# Mutating an antibody Fv against a DUF4279 protein

A single loop tyrosine meets both antibody chains in the site examined here, with further aromatic rings and acidic side chains spread around it. The target is a DUF4279 domain-containing protein from Lachnospiraceae, possibly just one domain of it. All structures and binding effects are model predictions, and experiments might show otherwise.

Target sequence: MDKTNLMVEFSIIGEDFNPEKITKMLMVEPTEYYMKGSKNERNFEMKESCWSISTGYVETLYVSELFDELLHKLTNKKEKIVKLKKEYNLTCKFFIVINIEENIKPAIYLDKEIVEFANFLEAEFDFDMYIY

Starting Fv: VH: QVQLVESGPALVKPTQTLTLTCSFSGFSLSTYPITVSWIRQPPGKALEWLALIGPNDKKEYSSSLKTRLTISKDTSKSQVVLTMTNMDPVDTATYYCARAVLSLRRRQFYLALWGRGTLVTVSS VL: QPVLTQPPSASGTPGQRVTISCSGSSSNMRRSKISWYQQVPGTAPKLLIYGNDERASGVPDRFSGSKSATSASLAISGLQSEDEADYYCAAAEVSREIYLVFGGGTKLTVL

Predicted complex (target, then binder):
Amino acid sequence: MDKTNLMVEFSIIGEDFNPEKITKMLMVEPTEYYMKGSKNERNFEMKESCWSISTGYVETLYVSELFDELLHKLTNKKEKIVKLKKEYNLTCKFFIVINIEENIKPAIYLDKEIVEFANFLEAEFDFDMYIY
Amino acid sequence: QVQLVESGPALVKPTQTLTLTCSFSGFSLSTYPITVSWIRQPPGKALEWLALIGPNDKKEYSSSLKTRLTISKDTSKSQVVLTMTNMDPVDTATYYCARAVLSLRRRQFYLALWGRGTLVTVSS
Amino acid sequence: QPVLTQPPSASGTPGQRVTISCSGSSSNMRRSKISWYQQVPGTAPKLLIYGNDERASGVPDRFSGSKSATSASLAISGLQSEDEADYYCAAAEVSREIYLVFGGGTKLTVL
């Protein structure tokens, strides 16, 4: 039987850039990355390039714990991220995926540090919630 | 245009280790990251998923076969390799590699482009 | 262990609409995204539908997918002789574990 589980992902997204430049500049290995596909790769063509670091799905009731994990890796990199954003015309986004099991709901608390980090990068939050 | 081609032995004896190679044309794994998956189909039977490998070396295996499977890649040769130990006649199947789309946040995993398949017969 | 059930066969005449079902446990079907594959005899499978209802590029719009809490369906309208093939659904688990489970397949005959 599954329990409520959450994932937080931080993504750096652009039209057509090499995500390995992000890895090299930040010295942070991504959890997932892909490049914009060629037109010869029809339906499976990626429409943008993306570099992501994610917590994976974790059995926890606290979204803040997952943000803390990511910020621990990224806080001292934020100025480098701004440099990359300007050089490659990129955007930043947090994705939060919430899988609710047995009506056991998580706490969603975005503290001042999280909000300030996101604002510094002009990052948006995208919540996706599934109730089972 | 991207193409995937499986290669390996057509005949394997019981207990031997099978090694299959998935080769790519139309792009390079060193410059265009993709997720690759392996699937098999015994003659006249259903498809069965085996394993995947992502561009940052993320690996996942079928739970029932994971002790027998190893997936790896060689980006310099644009190849992905699957090994399966202790082959048995029930492992006779056509083996496919496929380009997969995998996204954690979108909760997506599907097989976008398949190779032509290679038949492996396990017989003494 | 998740199991996806498909009827072993289906049939129709040219021009008709045919549906092929794919069912599993309600808990697994709710969490899963479904893809559909066409396999013409002697060839490799080809992606038709992903994400429950998204058509792959180059797939005619007479193919469509849908999903409910307990089942998924592939619909083929305007049936043509070249649609005679085996059809497989697959359910994706993308959470703490990542895997793909296929249905048993449906042999579609065009009369």

Numbering is sequential along each chain. Antibody residues are labelled heavy or light, and unlabelled residues are the target's. Each mutant is compared with its parent, the best design so far.

Mutant 1. Light Ser57Arg changes a CDR-L2 residue touching Asn43, and light Arg96Glu reverses a CDR-L3 charge paired with Glu59. With both applied, predicted binding is about the same, and the parent stays. Light Arg57 still touches Asn43, while light Glu96 trades Tyr57 and Glu59 for Met1. The Glu59 salt bridge looks dispensable, unless other changes offset its loss.

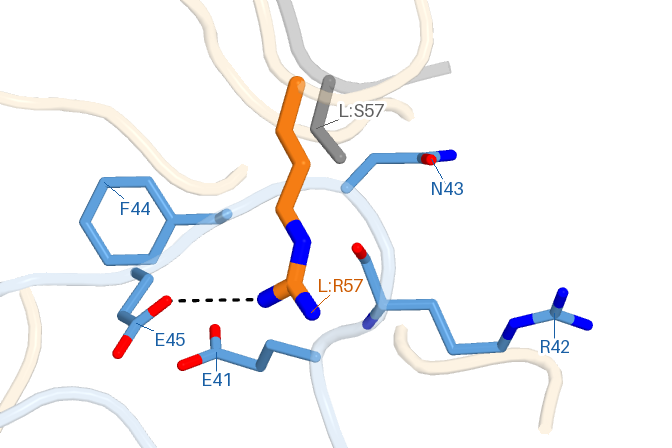
Light Ser57Arg near target Glu41, Arg42 and Asn43, with the old side chain gray, the new one orange and target residues blue. The close-ups each come from a single predicted structure, whose polar contacts are dashed; the discussion ignores those that don't recur across predictions.

Mutant 2. Heavy Pro55Leu alters a CDR-H2 contact with Tyr33, and light Ser95Gly removes a CDR-L3 side chain resting on Tyr57. The predicted change in binding is an increase, making this the parent. Heavy Leu55 spans Pro30, Thr31, Glu32 and Tyr33, while light Gly95 only grazes Tyr57. Leucine's wider nonpolar reach plausibly helps, though neither mutation is tested alone.

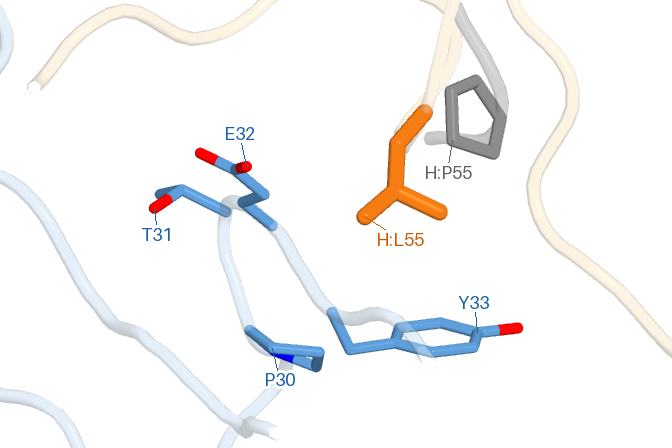
Heavy Pro55Leu beside target Pro30 through Tyr33, with the old binder overlaid on the new pose.

Mutant 3. Heavy Arg105Ile and heavy Arg106Tyr replace two CDR-H3 arginines. The first lies on Phe95 and pairs with Glu9, and the second brushes Tyr34 and Glu48. The predicted consequence is greatly weakened binding, so the parent stays. Heavy Ile105 keeps the packing without the salt bridge, and heavy Tyr106 hardly reaches Phe95. Removing positive charge from this acidic surface is the likely cost.

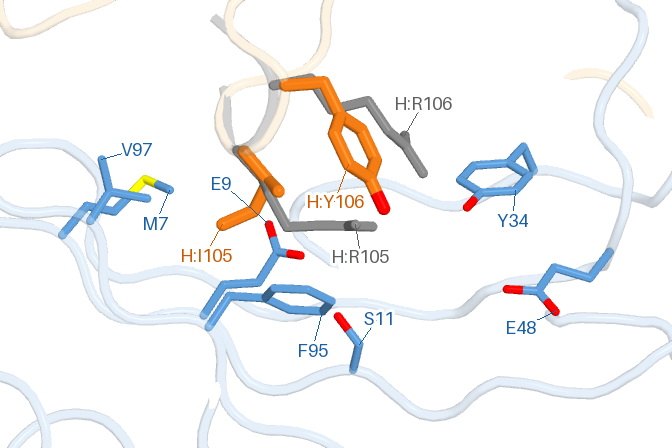
Heavy Arg105Ile and Arg106Tyr among target Glu9, Tyr34, Glu48 and Phe95.

Mutant 4. Heavy Leu104Phe enlarges a CDR-H3 side chain on Met7, and light Arg96Pro replaces the arginine against Tyr57 and Glu59. In this mutant, predicted binding is enhanced, and both mutations are carried forward. The pose shifts. Heavy Phe104 keeps its backbone hydrogen bond to Tyr57 and covers Met7, Ser54, Gly56 and Tyr57, while light Pro96 meets Asn5, Tyr57 and Glu59. Heavy Arg107 and light Val94 also close on Tyr57, suggesting that packing around this ring outweighs the lost salt bridge.

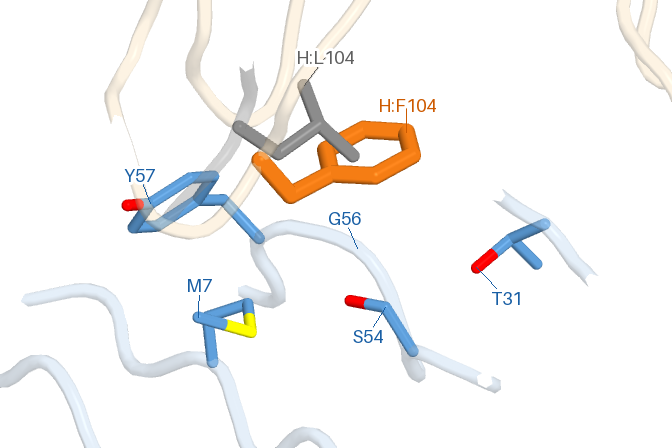
Heavy Leu104Phe with target Met7, Ser54, Gly56 and Tyr57.

Mutant 5. Heavy Pro33Ile changes a CDR-H1 residue lying on Tyr33, and light Gly95Lys adds a long side chain at the edge of Tyr57. With these applied, binding is expected to fall sharply, and the parent stays. Heavy Ile33 retains only a backbone hydrogen bond to Tyr33. Light Lys95 reaches Tyr57 and Tyr132, but heavy Arg107 leaves Tyr57, so the lysine may crowd its neighbors.

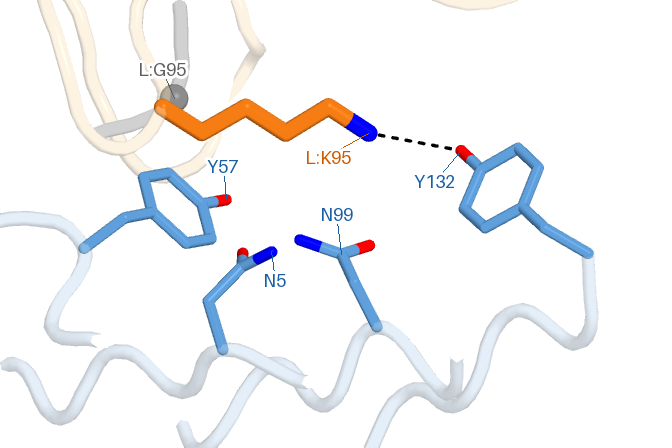
Light Gly95Lys near target Tyr57 and Tyr132.

Mutant 6. Light Arg31Gln neutralizes a CDR-L1 residue that pairs with Glu101 and rests on Tyr132. Light Pro96Lys replaces the proline against Asn5, Tyr57 and Glu59. The computed change in binding is a large decrease, and neither is kept. Light Gln31 hydrogen-bonds to Asn5 and Glu101, light Lys96 holds Tyr57 only by the backbone, and heavy Phe104 loses its packing on Met7 and Tyr57. Both the lost charge and the loosened packing could contribute.

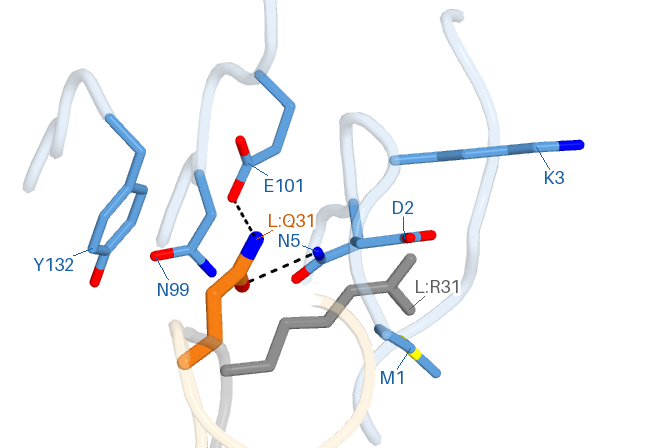
Light Arg31Gln near target Asn5, Glu101 and Tyr132, with the old binder overlaid on the new pose.

Mutant 7. Heavy Tyr32Arg replaces a CDR-H1 ring that grazes Tyr33 and Met35, and heavy Leu55Tyr replaces the leucine along Thr31 to Tyr33. The modelled consequence is weakened binding, so the parent stays. Heavy Arg32 makes little contact, while heavy Tyr55 exchanges Thr31 and Glu32 for Glu29 and Pro30. The ring may be too bulky to sit where leucine does.

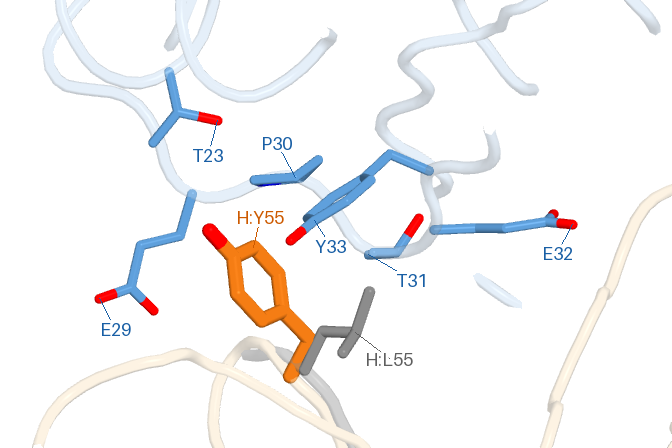
Heavy Leu55Tyr alongside target Glu29 through Tyr33.

Mutant 8. Heavy Pro33Asn replaces the proline on Tyr33, and light Ser57His enlarges a residue now scarcely touching Arg42 and Asn43. Here predicted binding is enhanced, and the mutant becomes the parent. Light His57 packs against Glu41, and their backbones hydrogen-bond. Heavy Asn33 keeps the backbone bond to Tyr33, while heavy Ser30 gains Met35 and heavy Tyr32 settles on Pro19 and Glu20. Replacing proline may let CDR-H1 reseat, though the histidine could equally explain the gain.

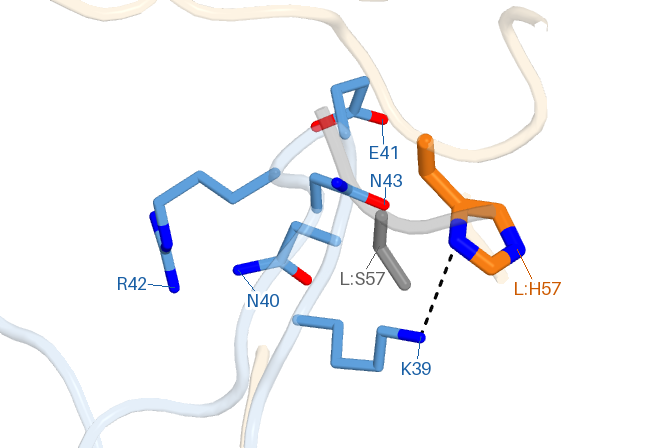
Light Ser57His beside target Glu41, Arg42 and Asn43.

Mutant 9. Heavy Leu55Met changes the contact spanning Pro30 to Tyr33, and heavy Leu102Gln makes a CDR-H3 residue bordering Thr31 and Glu32 polar. With both applied, predicted binding is reduced, and the parent stays. Heavy Met55 misses Pro30, heavy Gln102 adds little, and heavy Tyr32 loses a hydrogen bond to Thr23. Flexible methionine may fit this stretch less snugly.

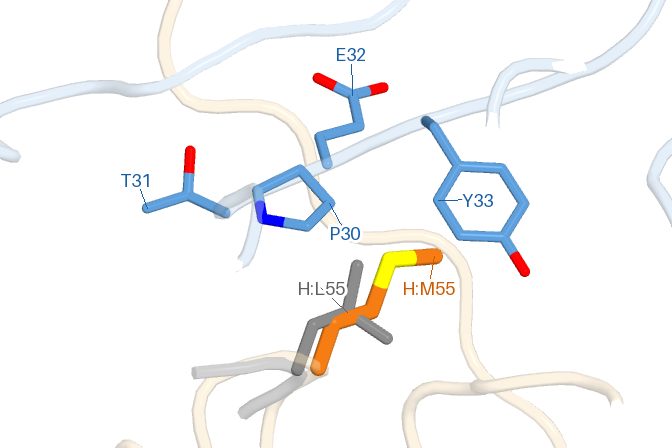
Heavy Leu55Met against target Pro30 through Tyr33.

Mutant 10. Heavy Tyr32Asn removes the ring that contacts Pro19, Glu20, Thr23 and Tyr33. Heavy Asn56Tyr enlarges a CDR-H2 residue skimming Glu29 to Thr31. The predicted change is a decrease in binding, and neither is kept. Heavy Tyr56 gains Thr31, but heavy Asn32 barely reaches Glu20 and Tyr33. Asparagine is probably too short to bridge to the target's helix.

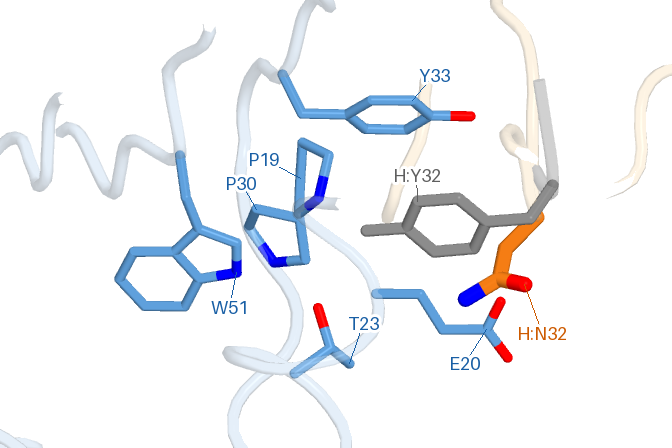
Heavy Tyr32Asn near target Pro19, Glu20, Thr23 and Tyr33.

Mutant 11. Heavy Asn33Phe puts a ring on the residue whose backbone bonds to Tyr33, and heavy Arg105Trp replaces the partner of Glu9. The expected consequence is weakened binding, so the parent stays. The pose shifts, and heavy Phe33 meets Glu20 and Tyr33 as heavy Tyr32 leaves Pro19 and Glu20. Heavy Trp105, like isoleucine earlier, covers Glu9 and Phe95 without a salt bridge, again suggesting that charge matters here.

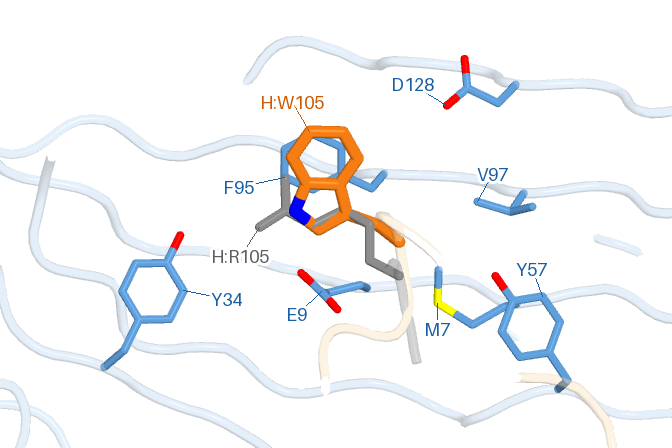
Heavy Arg105Trp near target Glu9 and Phe95.

Mutant 12. Heavy Tyr110Glu adds an acid at a CDR-H3 position with no stable contact, and light Pro96Met replaces the proline beside Tyr57. For this mutant, predicted binding is greatly diminished, and the parent stays. Heavy Glu110 pairs with Arg42 and light Met96 extends to Met1 and Val58, but CDR-H1 loses contacts with Pro19, Glu20 and Met35. The local gains leave the drop unexplained, although proline's rigidity may matter.

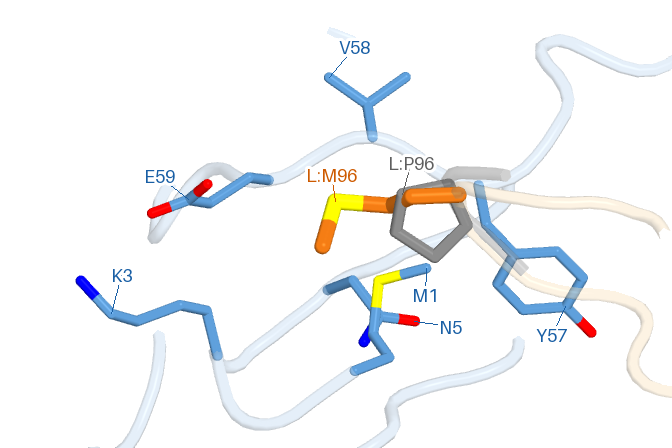
Light Pro96Met among target Met1, Asn5, Tyr57, Val58 and Glu59.

Mutant 13. Heavy Leu55Val shortens the side chain along Pro30 to Tyr33. Heavy Arg106Leu replaces an arginine that now pairs with Glu32 and hydrogen-bonds to Tyr34. With these applied, binding is predicted to fall steeply, and neither is kept. Heavy Val55 reaches only Thr31, and heavy Leu106 has no lasting contact. Both probably contribute by uncovering the same strand.

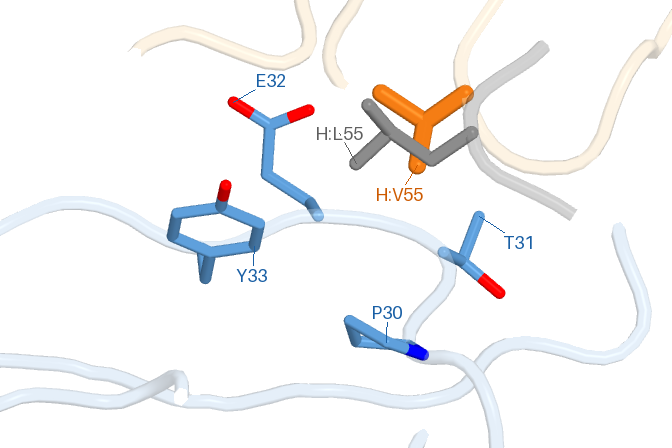
Heavy Leu55Val beside target Pro30 through Tyr33.

Mutant 14. Light Arg31Gln is tried on the current parent, where the arginine pairs with Asp2 and Glu101. Light Pro96His accompanies it, replacing the proline on Asn5, Tyr57 and Glu59. The modelled change in binding is a large decrease, so the parent stays. The pose shifts, light Gln31 offers hydrogen bonds in place of salt bridges, and light His96 only brushes Met1 and Tyr57. As in mutant 6, the two effects cannot be separated.

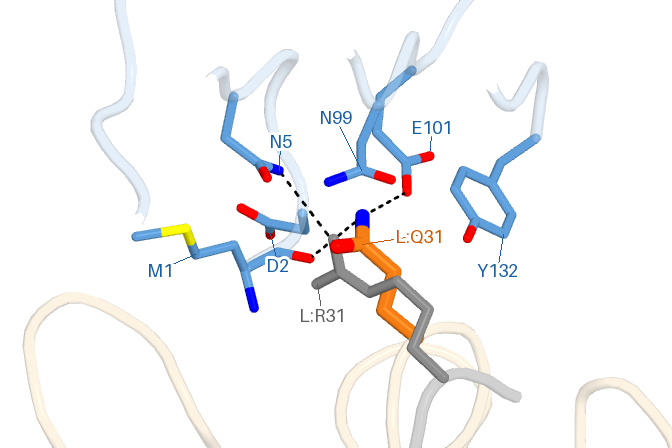
Light Arg31Gln near target Asp2, Asn5, Glu101 and Tyr132.

Mutant 15. Heavy Thr31Trp enlarges a CDR-H1 residue grazing Tyr33 and Asn40, and heavy Arg99Gly removes the CDR-H3 partner of Glu41. The predicted consequence is weakened binding, and neither is kept. Heavy Trp31 finds Asn18 and Met35, but heavy Gly99 makes no steady contact and heavy Tyr32 leaves Pro19 and Glu20. The new ring apparently cannot repay these losses.

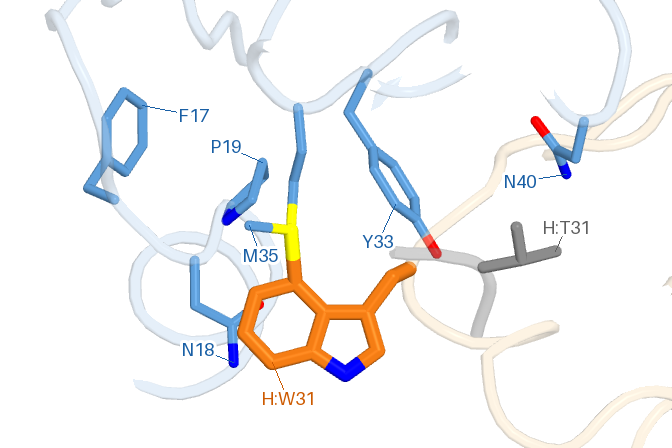
Heavy Thr31Trp near target Asn18, Tyr33, Met35 and Asn40.

Mutant 16. Heavy Leu102Tyr changes the residue bordering Thr31 and Glu32. Light Arg30His replaces a CDR-L1 arginine that pairs with Asp2 and Glu101 and lies on Tyr132. In this mutant, computed binding is greatly diminished, and the parent stays. Heavy Tyr102 finds no stable partner, and light His30 keeps only Tyr132. Histidine, shorter and mostly neutral, probably suits this acidic patch poorly.

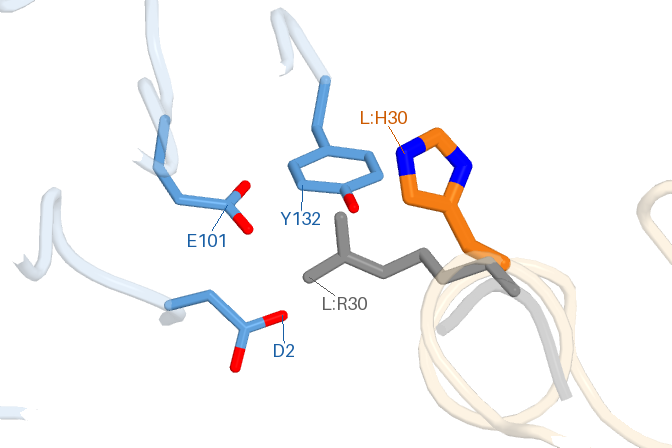
Light Arg30His with target Asp2, Glu101 and Tyr132.

The best design is mutant 8, which carries heavy Pro33Asn, Pro55Leu and Leu104Phe with light Ser57His, Ser95Gly and Arg96Pro. It is predicted to bind far better than the starting Fv, and its interface is modelled with confidence.

Final Fv: VH: QVQLVESGPALVKPTQTLTLTCSFSGFSLSTYNITVSWIRQPPGKALEWLALIGLNDKKEYSSSLKTRLTISKDTSKSQVVLTMTNMDPVDTATYYCARAVLSFRRRQFYLALWGRGTLVTVSS VL: QPVLTQPPSASGTPGQRVTISCSGSSSNMRRSKISWYQQVPGTAPKLLIYGNDERAHGVPDRFSGSKSATSASLAISGLQSEDEADYYCAAAEVGPEIYLVFGGGTKLTVL

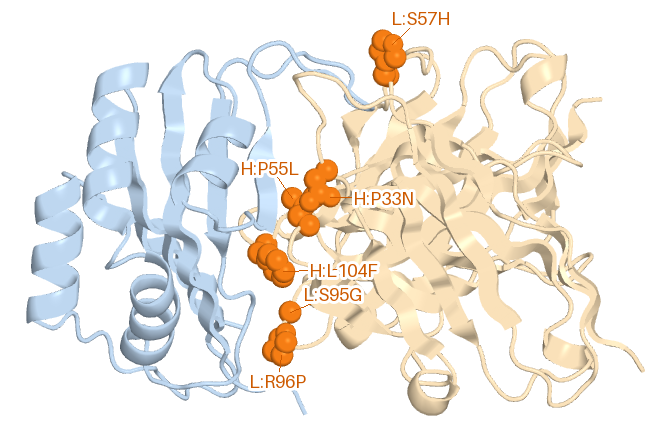
The final complex, with the target pale blue, the binder pale orange and side chains that differ from the start as orange spheres.

Because mutations come in pairs, preferences at single positions are inferences. The predictions favor arginines facing the target's acids: heavy Arg99 at Glu41, heavy Arg105 at Glu9, heavy Arg106 at Glu32, and light Arg30 and Arg31 at Asp2 and Glu101. Around Tyr57 they favor close packing from heavy Phe104 and light Pro96, with a small light Gly95 alongside. Along Pro30 to Tyr33 they favor heavy Leu55 over shorter, bulkier or more flexible side chains. Heavy Tyr32 supplies a ring and hydroxyl for the helix at Pro19 to Thr23, with a small polar heavy Asn33 next door, and light His57 rests on Glu41.

The predictions argue against neutralizing those arginines, replacing light Pro96, or placing bulky nonpolar side chains at heavy position 33. They also discourage pursuing a new local contact at the expense of established packing elsewhere.